Shaping a minibinder against 7,8-dihydroneopterin aldolase

The surface this binder covers on 7,8-dihydroneopterin aldolase from Barnesiella is made of a short helical stretch, the strands beside it and a nearby loop. The binder is a helical miniprotein of 93 residues. Every structure and binding outcome here comes from prediction, not measurement.

Target sequence: MRTSIHIGALRFYAHHGVLPQEQKVGNYFKVETTLYTDFSRALVTDELTDTLNYAEVCQIISDEMAIPSRLLEHVAGRIINSLRSHYPQITGGRLIVTKEKPPIPGDIRDVSVIVEW

Starting binder: GYKKKMRKLLDALNEALDEQDLDKEDVQELLEEFEELAEDLIDDVDEEGAIEAIREFMHDFLRVVYDFLYENGYDPEDVDFDDALDLYEEVIQ

Predicted complex (target, then binder):
């Protein structure tokens, strides 16, 4: 049995970017993640201590999104490092960081950085 | 309605940028028009779908103006840009 917790896209207003207007005005971002962790015991115990507390995961993501980075890759790295630091039981995952309406010519809806580990 | 007012202001901005004659005083006038419209929108419009359109309009306008000021060596604090940002912060979140 393989178990994971999926957190659907969380939306943030943040100031990540290399352009001065991105840093000053800001933009909307989304973070979506799947975290592999063995919570097979919680299937029978119904104990919060036997699983990954996804409310705490969301708080960690929120805290990292509040700190500006120049690159989406760097934001993704900070989130992954923080999650893995707090929860050694995370054995792998997938994180998607999306910038909505990037300041790129061509009416681009969004751009995403995807990290799997 | 409000969509027509927003479109009219965006058209004025795009027309000014297209002529490439904008100076700091022209940007100030556009920002003052933006601020007046934004105050009216914040006070008068409460439909959920309209609020999202207003956010997108304000974001697009502010992004374009800030880029212009920065690219032409103007200090945004020499115009009422911070006041415009304060109004925008009322509608984000």
């Amino acid at each position: 049995m393989r178990t994971s917790i999926h957190i659907g896209a969380l939306r943030f207003y943040a100031h990540h970017g290399v352009l001065p207007q991105e840093q000053k005005v800001g933009n909307y971002f989304k973070v979506e993640t799947t975290l592999y962790t063995d919570f097979s015991r919680a299937l029978v115990t119904d104990e919060l201590t036997d699983t990954l507390n996804y409310a705490e995961v969301c708080q960690i993501i929120s805290d990292e999104m509040a700190i500006p980075s120049r690159l989406l890759e760097h934001v993704a790295g900070r989130i992954i490092n923080s999650l893995r630091s707090h929860y050694p039981q995370i054995t792998g995952g997938r994180l998607i960081v999306t910038k909505e309406k990037p300041p790129i010519p061509g009416d681009i809806r969004d751009v995403s950085v995807i990290v799997e580990w | 309605g409000y969509k027509k007012k927003m479109r009219k202001l965006l058209d004025a901005l795009n027309e000014a940028l297209d002529e490439q004659d904008l100076d700091k005083e022209d940007v100030q006038e556009l920002l003052e028009e933006f601020e007046e419209l934004a105050e009216d929108l914040i006070d008068d419009v409460d439909e959920e779908g309209a609020i999202e359109a207003i956010r997108e309009f304000m974001h697009d306008f502010l992004r374009v103006v800030y880029d212009f000021l920065y690219e032409n060596g103007y200090d945004p604090e020499d115009v009422d840009f911070d006041d415009a940002l304060d109004l925008y912060e009322e509608v984000i979140q």

At the start, the binder's third helix lays R63, Y66, D67 and Y70 against the target's helical stretch, while its H59 hydrogen-bonds to the backbone of target G26. Binder E52 and D60 form salt bridges with target R11 and K101, respectively. The fourth helix meets target K24, V25 and Y13. Each step below alters the best design so far, the incumbent, and is compared with it.

Step 1. Following H to N at position 59, the binder is predicted to bind more tightly, and it becomes the incumbent. Asparagine keeps the third helix's hydrogen bond to the backbone of target G26. The gain may come from adjustments nearby: binder R63 shifts from target K101 and P103 to V25, and binder F81 replaces L85 against target K24.

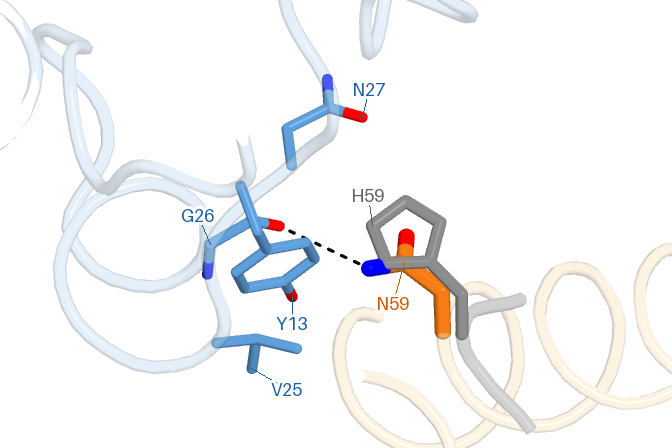
H to N at position 59 beside target Y13, V25, G26 and N27, with the old side chain gray, the new one orange and the target's residues blue. In every panel, a dashed line is a polar contact in that particular model; the text goes by what most predictions agree on, which may be fewer bonds.

Step 2. With E to D at position 56, predicted affinity is about level, and the incumbent stays. Both acids reach from the third helix to form a salt bridge with target K101, which may be why shortening the side chain matters little here.

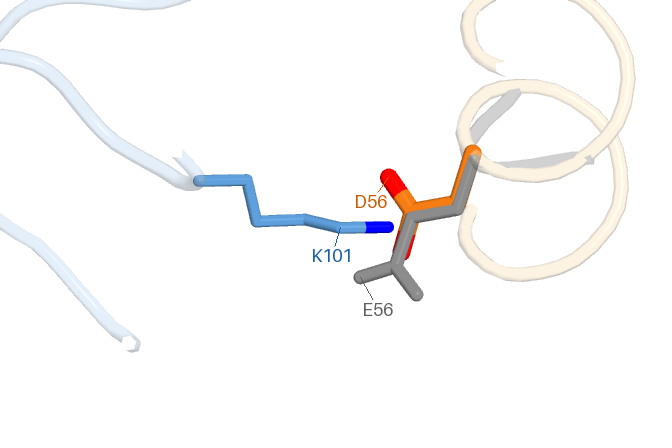
E to D at position 56, beside target K101.

Step 3. The modelled interface for K to I at position 24 is likely far worse than the incumbent's. This binder lysine sits on the second helix with no lasting target contact, yet the variant cannot be placed reliably on the target. The contacts do not explain the loss.

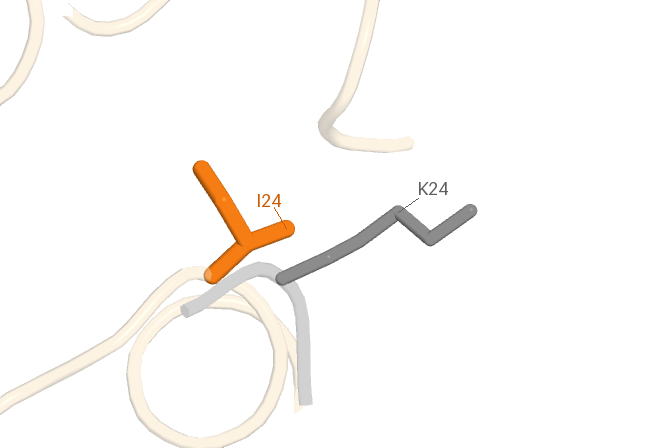
K to I at binder position 24, with no target residue near enough to draw.

Step 4. Carrying Y to E at position 66, D to E at 67 and Y to W at 70, the modelled complex appears far less stable. The original third-helix residues together cover target P20, Q21 and K24, and the variant finds no convincing fit. Trading a packing ring for a charge may hurt, but no single change can be blamed.

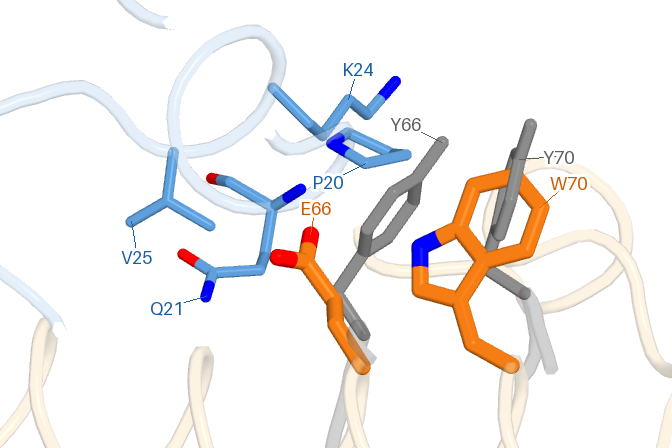
Y to E at position 66 and Y to W at 70, overlaid on the earlier design's pose near target P20, Q21, K24 and V25.

Step 5. The binder with N to S at position 59 is expected to bind far less avidly, and its placement becomes uncertain. Serine can form hydrogen bonds, but it may be too short to reach the backbone of target G26 as asparagine and histidine do.

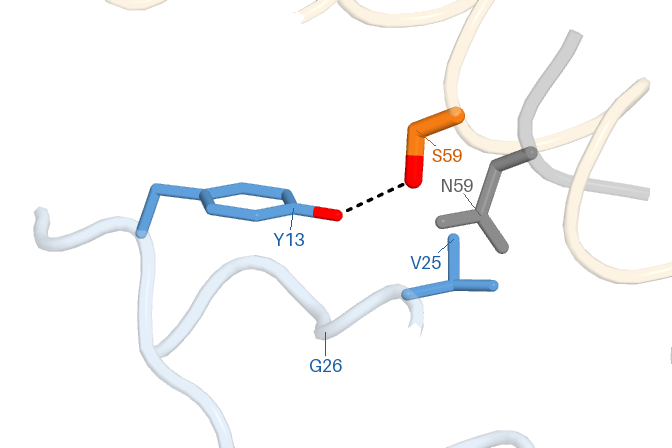
N to S at position 59, beside target Y13, V25 and G26.

Step 6. Three changes are made: N back to H at position 59, R to M at 63 and D to E at 82. Predicted binding improves, and all three carry forward. Binder H59 keeps the bond to target G26, and binder E82 keeps the salt bridge with target K24. At 63, arginine touches target Q21 and V25 and bonds to the G26 backbone, whereas methionine nestles among target Q21, E22, V25 and P103. That flexible, nonpolar fit plausibly helps, though it is not tested alone.

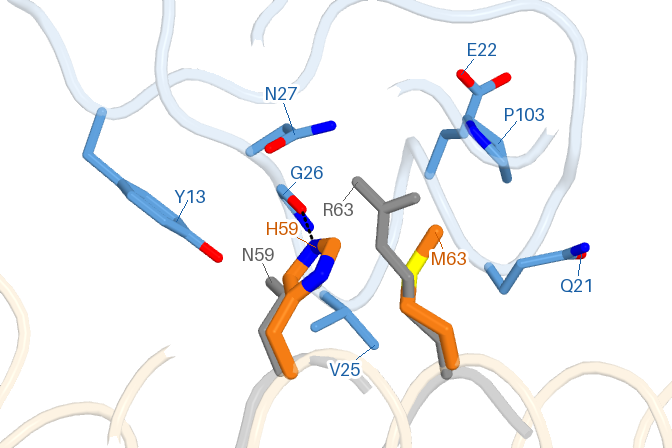
R to M at position 63 and N to H at 59, with target Q21, E22, V25, G26 and P103.

Step 7. With F to L at position 81, predicted affinity falls sharply. The fourth-helix phenylalanine rests against target K24, while leucine makes no lasting contact. The salt bridge from binder E82 to that lysine also goes, as do contacts from binder Y66 to target P20 and binder L85 to target V25. The ring may brace this whole part of the interface.

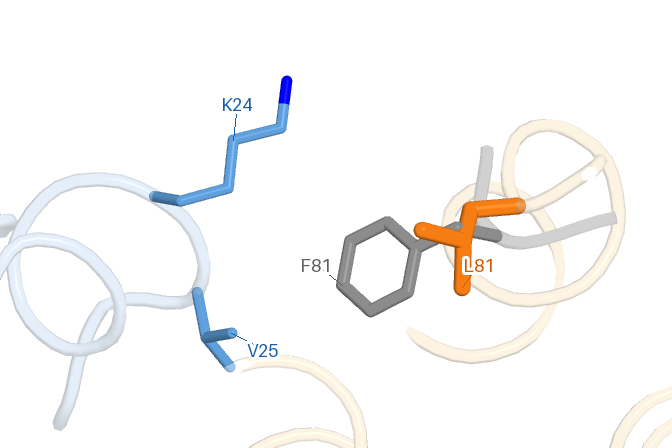
F to L at position 81, beside target K24 and V25.

Step 8. The modelled interface for D to L at position 67 is likely about equal to the incumbent's, so aspartate stays. Either side chain leans on target Q21, suggesting that this third-helix contact does not depend on charge.

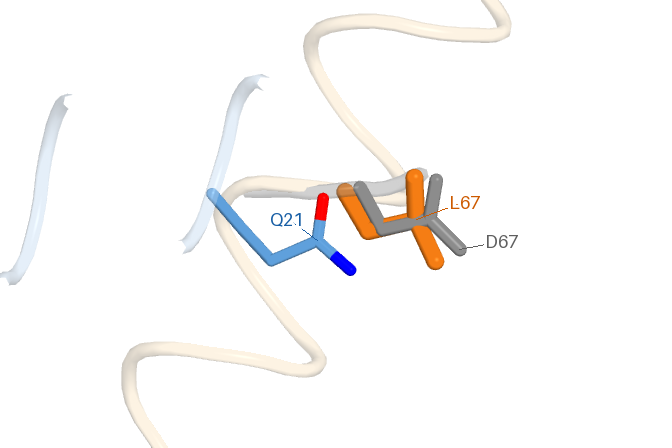
D to L at position 67, beside target Q21.

Step 9. Carrying H to T at position 59 and Y to Q at 66, the computed complex appears far less stable, with no dependable arrangement. Threonine may fall short of histidine's bond to target G26, and glutamine lacks the ring that covers target P20, Q21 and K24. Either could be responsible.

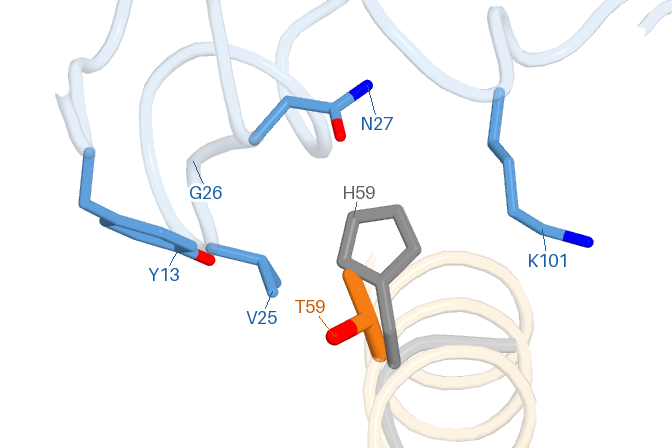
H to T at position 59, overlaid on the earlier design's pose near target V25, G26, N27 and K101.

Step 10. The binder with H to F at position 59, Y to I at 70 and Y to F at 88 is predicted to bind far less avidly. All three still make contact: position 59 with target V25, N27 and K101, position 70 with target P20, and position 88 with target Y13. However, the hydrogen bonds to target G26 and Y13 are gone, suggesting that nonpolar contact cannot stand in for them.

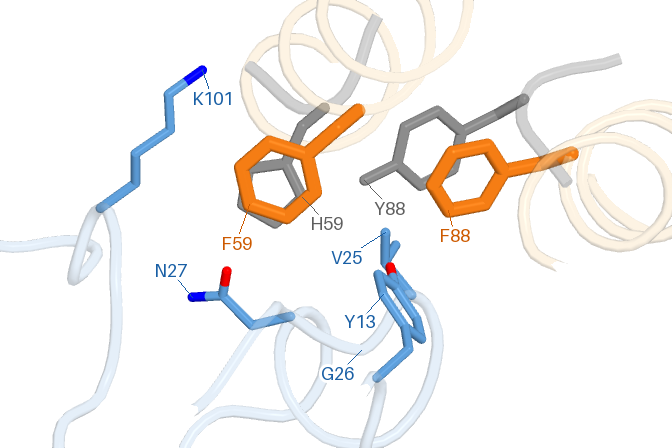
H to F at position 59 and Y to F at 88, with target Y13, V25, G26, N27 and K101.

Step 11. One change is made, L to Y at position 62, and the predicted outcome is a steep decline in binding. The third-helix leucine sits against target V25, a natural pairing of nonpolar side chains. The variant has no clear docking position, perhaps because tyrosine is too bulky or too polar for that spot.

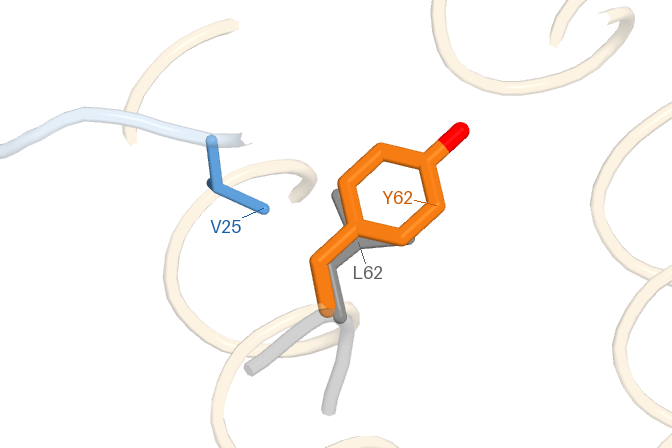
L to Y at position 62, beside target V25.

Step 12. Following E to R at position 82 and L to R at 85, the binder is predicted to bind far less tightly, and no trustworthy complex emerges. The original fourth-helix pair supplies a salt bridge to target K24 and nonpolar contact with target V25. Arginines would plausibly repel the lysine and suit the valine poorly.

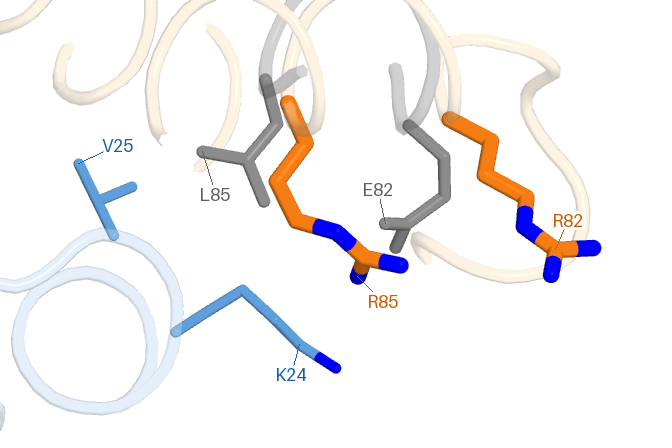
L to R at position 85 and E to R at 82, beside target K24 and V25.

Step 13. With M to T at position 63, Y to W at 66 and V to W at 91, computed affinity is far lower. Threonine keeps target Q21 and V25 but loses E22 and P103. Tryptophan at 66 retains tyrosine's partners, and position 91, on the fourth helix, has no regular target contact before or after. Lost reach at 63 is one possible cause, and the added bulk is another.

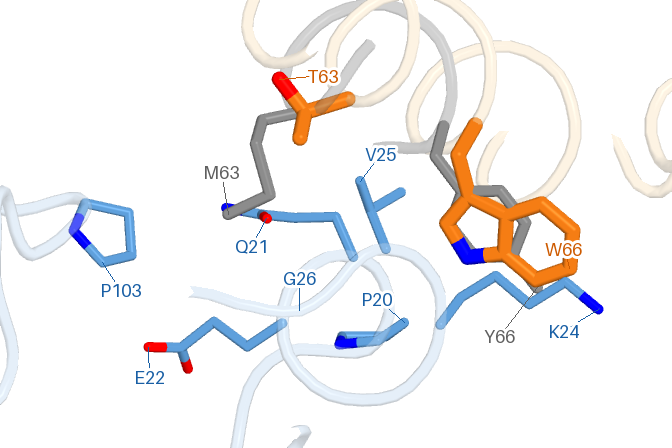
Y to W at position 66 and M to T at 63, with target P20, Q21, E22, K24, V25 and P103.

Step 14. The modelled interface for E to N at position 56, L to Q at 62 and I to V at 92 is likely far worse, and its geometry is unresolved. In the incumbent, position 56 touches target K101, 62 touches target V25, and loop position 92 touches target Y13 and Y28. Removing a charge, adding polarity and trimming a nonpolar contact could each contribute.

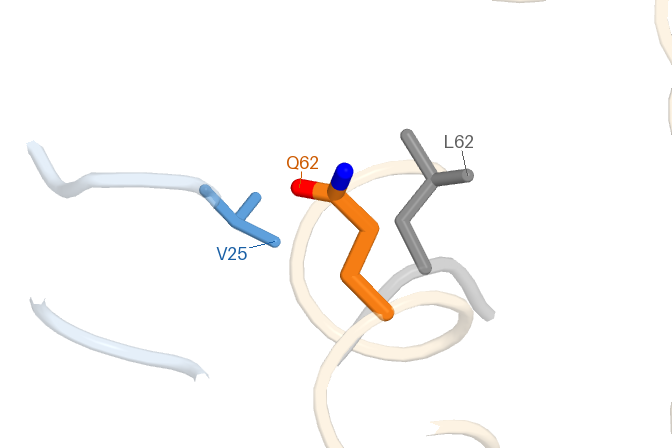
L to Q at position 62, overlaid on the earlier design's pose near target V25.

Step 15. Carrying Y to V at position 66 and Y to M at 70, the modelled complex appears less stable. Valine still meets target Q21 and K24 but misses P20, which methionine at 70 continues to touch. The two rings may offer the proline a broader surface.

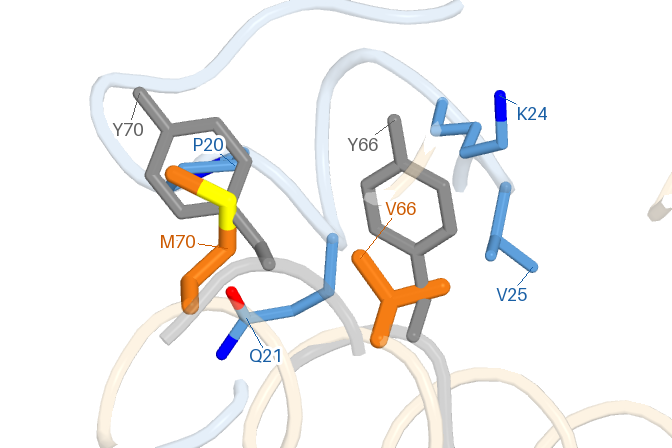
Y to V at position 66 and Y to M at 70, beside target P20, Q21, K24 and V25.

Step 16. Two changes are made: L to I at position 9 and E to D at 56. Predicted binding improves, giving a new incumbent. Position 9, on the first helix, has no steady partner on the target either way. Binder E56 by now only rests against target K101, whereas D56 makes a salt bridge and a backbone hydrogen bond with it. Binder H59 also gains a hydrogen bond to target N27 and contact with K101. These bonds may explain the gain, but the same change at 56 is neutral in step 2, so the surrounding sequence or position 9 probably matters too.

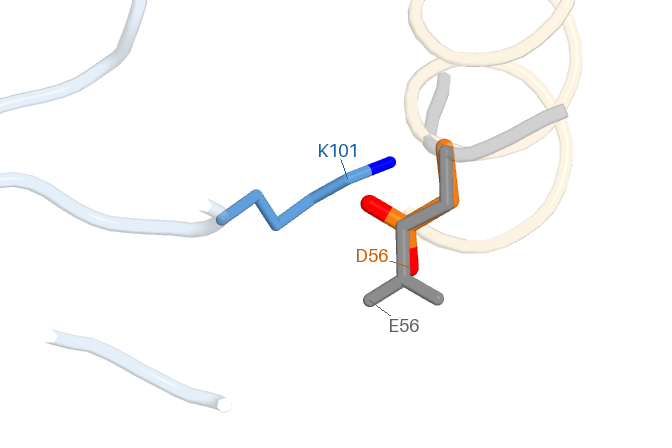
E to D at position 56, with target K101.

Step 17. Following L to Y at position 62, F to K at 81 and Y to L at 88, the binder is expected to bind far less tightly and has no well-defined seat. The replaced residues cover target V25, K24 and Y13, with a hydrogen bond to the last. Tyrosine at 62 is damaging alone in step 11, so it may be enough here.

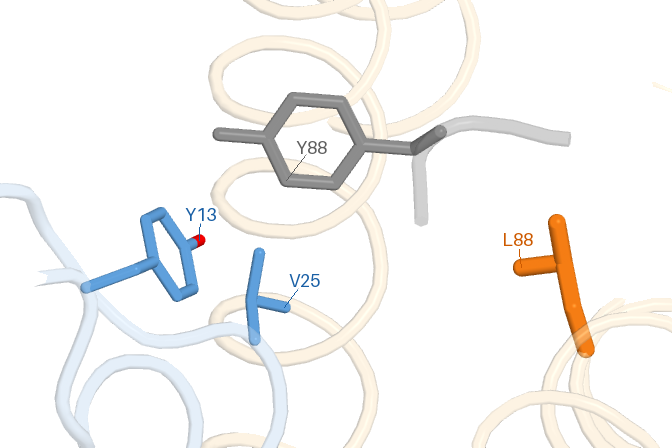
Y to L at position 88, overlaid on the earlier design's pose near target Y13 and V25.

The best design overall is the incumbent from step 16. It is predicted to bind far better than the start, with a confidently modelled interface. Its net changes are L to I at position 9, E to D at 56, R to M at 63 and D to E at 82.

Final binder: GYKKKMRKILDALNEALDEQDLDKEDVQELLEEFEELAEDLIDDVDEEGAIEAIRDFMHDFLMVVYDFLYENGYDPEDVDFEDALDLYEEVIQ

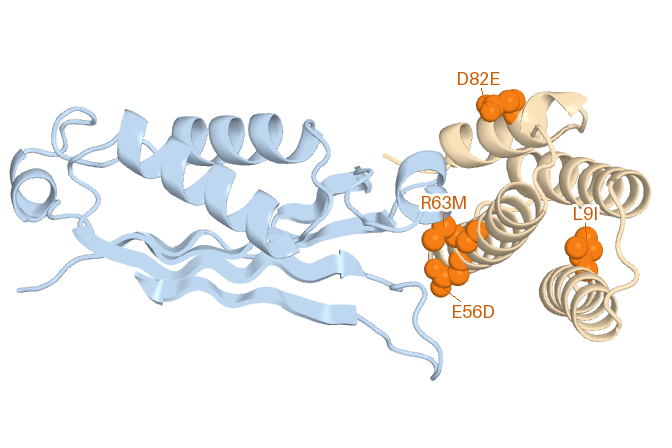
The whole final complex, with the target pale blue, the binder pale orange and the side chains that differ from the start as orange spheres.

Against this target, the predictions favor a nonpolar center, with binder L62, M63 and L85 around target V25. Beside it they favor rings: binder Y66 and Y70 over target P20, F81 against target K24, and Y88 hydrogen-bonded to target Y13. Of these rings, only F81 is tested alone. Acids suit the target's lysines, with binder D56 and D60 at K101 and binder E82 at K24. Position 59 does best with histidine or asparagine, which can bond to the backbone of target G26, while position 67 accepts aspartate or leucine.

The predictions disfavor a short or purely nonpolar side chain at 59, a bulky or polar one at 62, loss of the ring at 66 or 81, and positive charge facing target K24 and V25. They also favor keeping the binder's own K24, even though it makes no lasting contact with the target.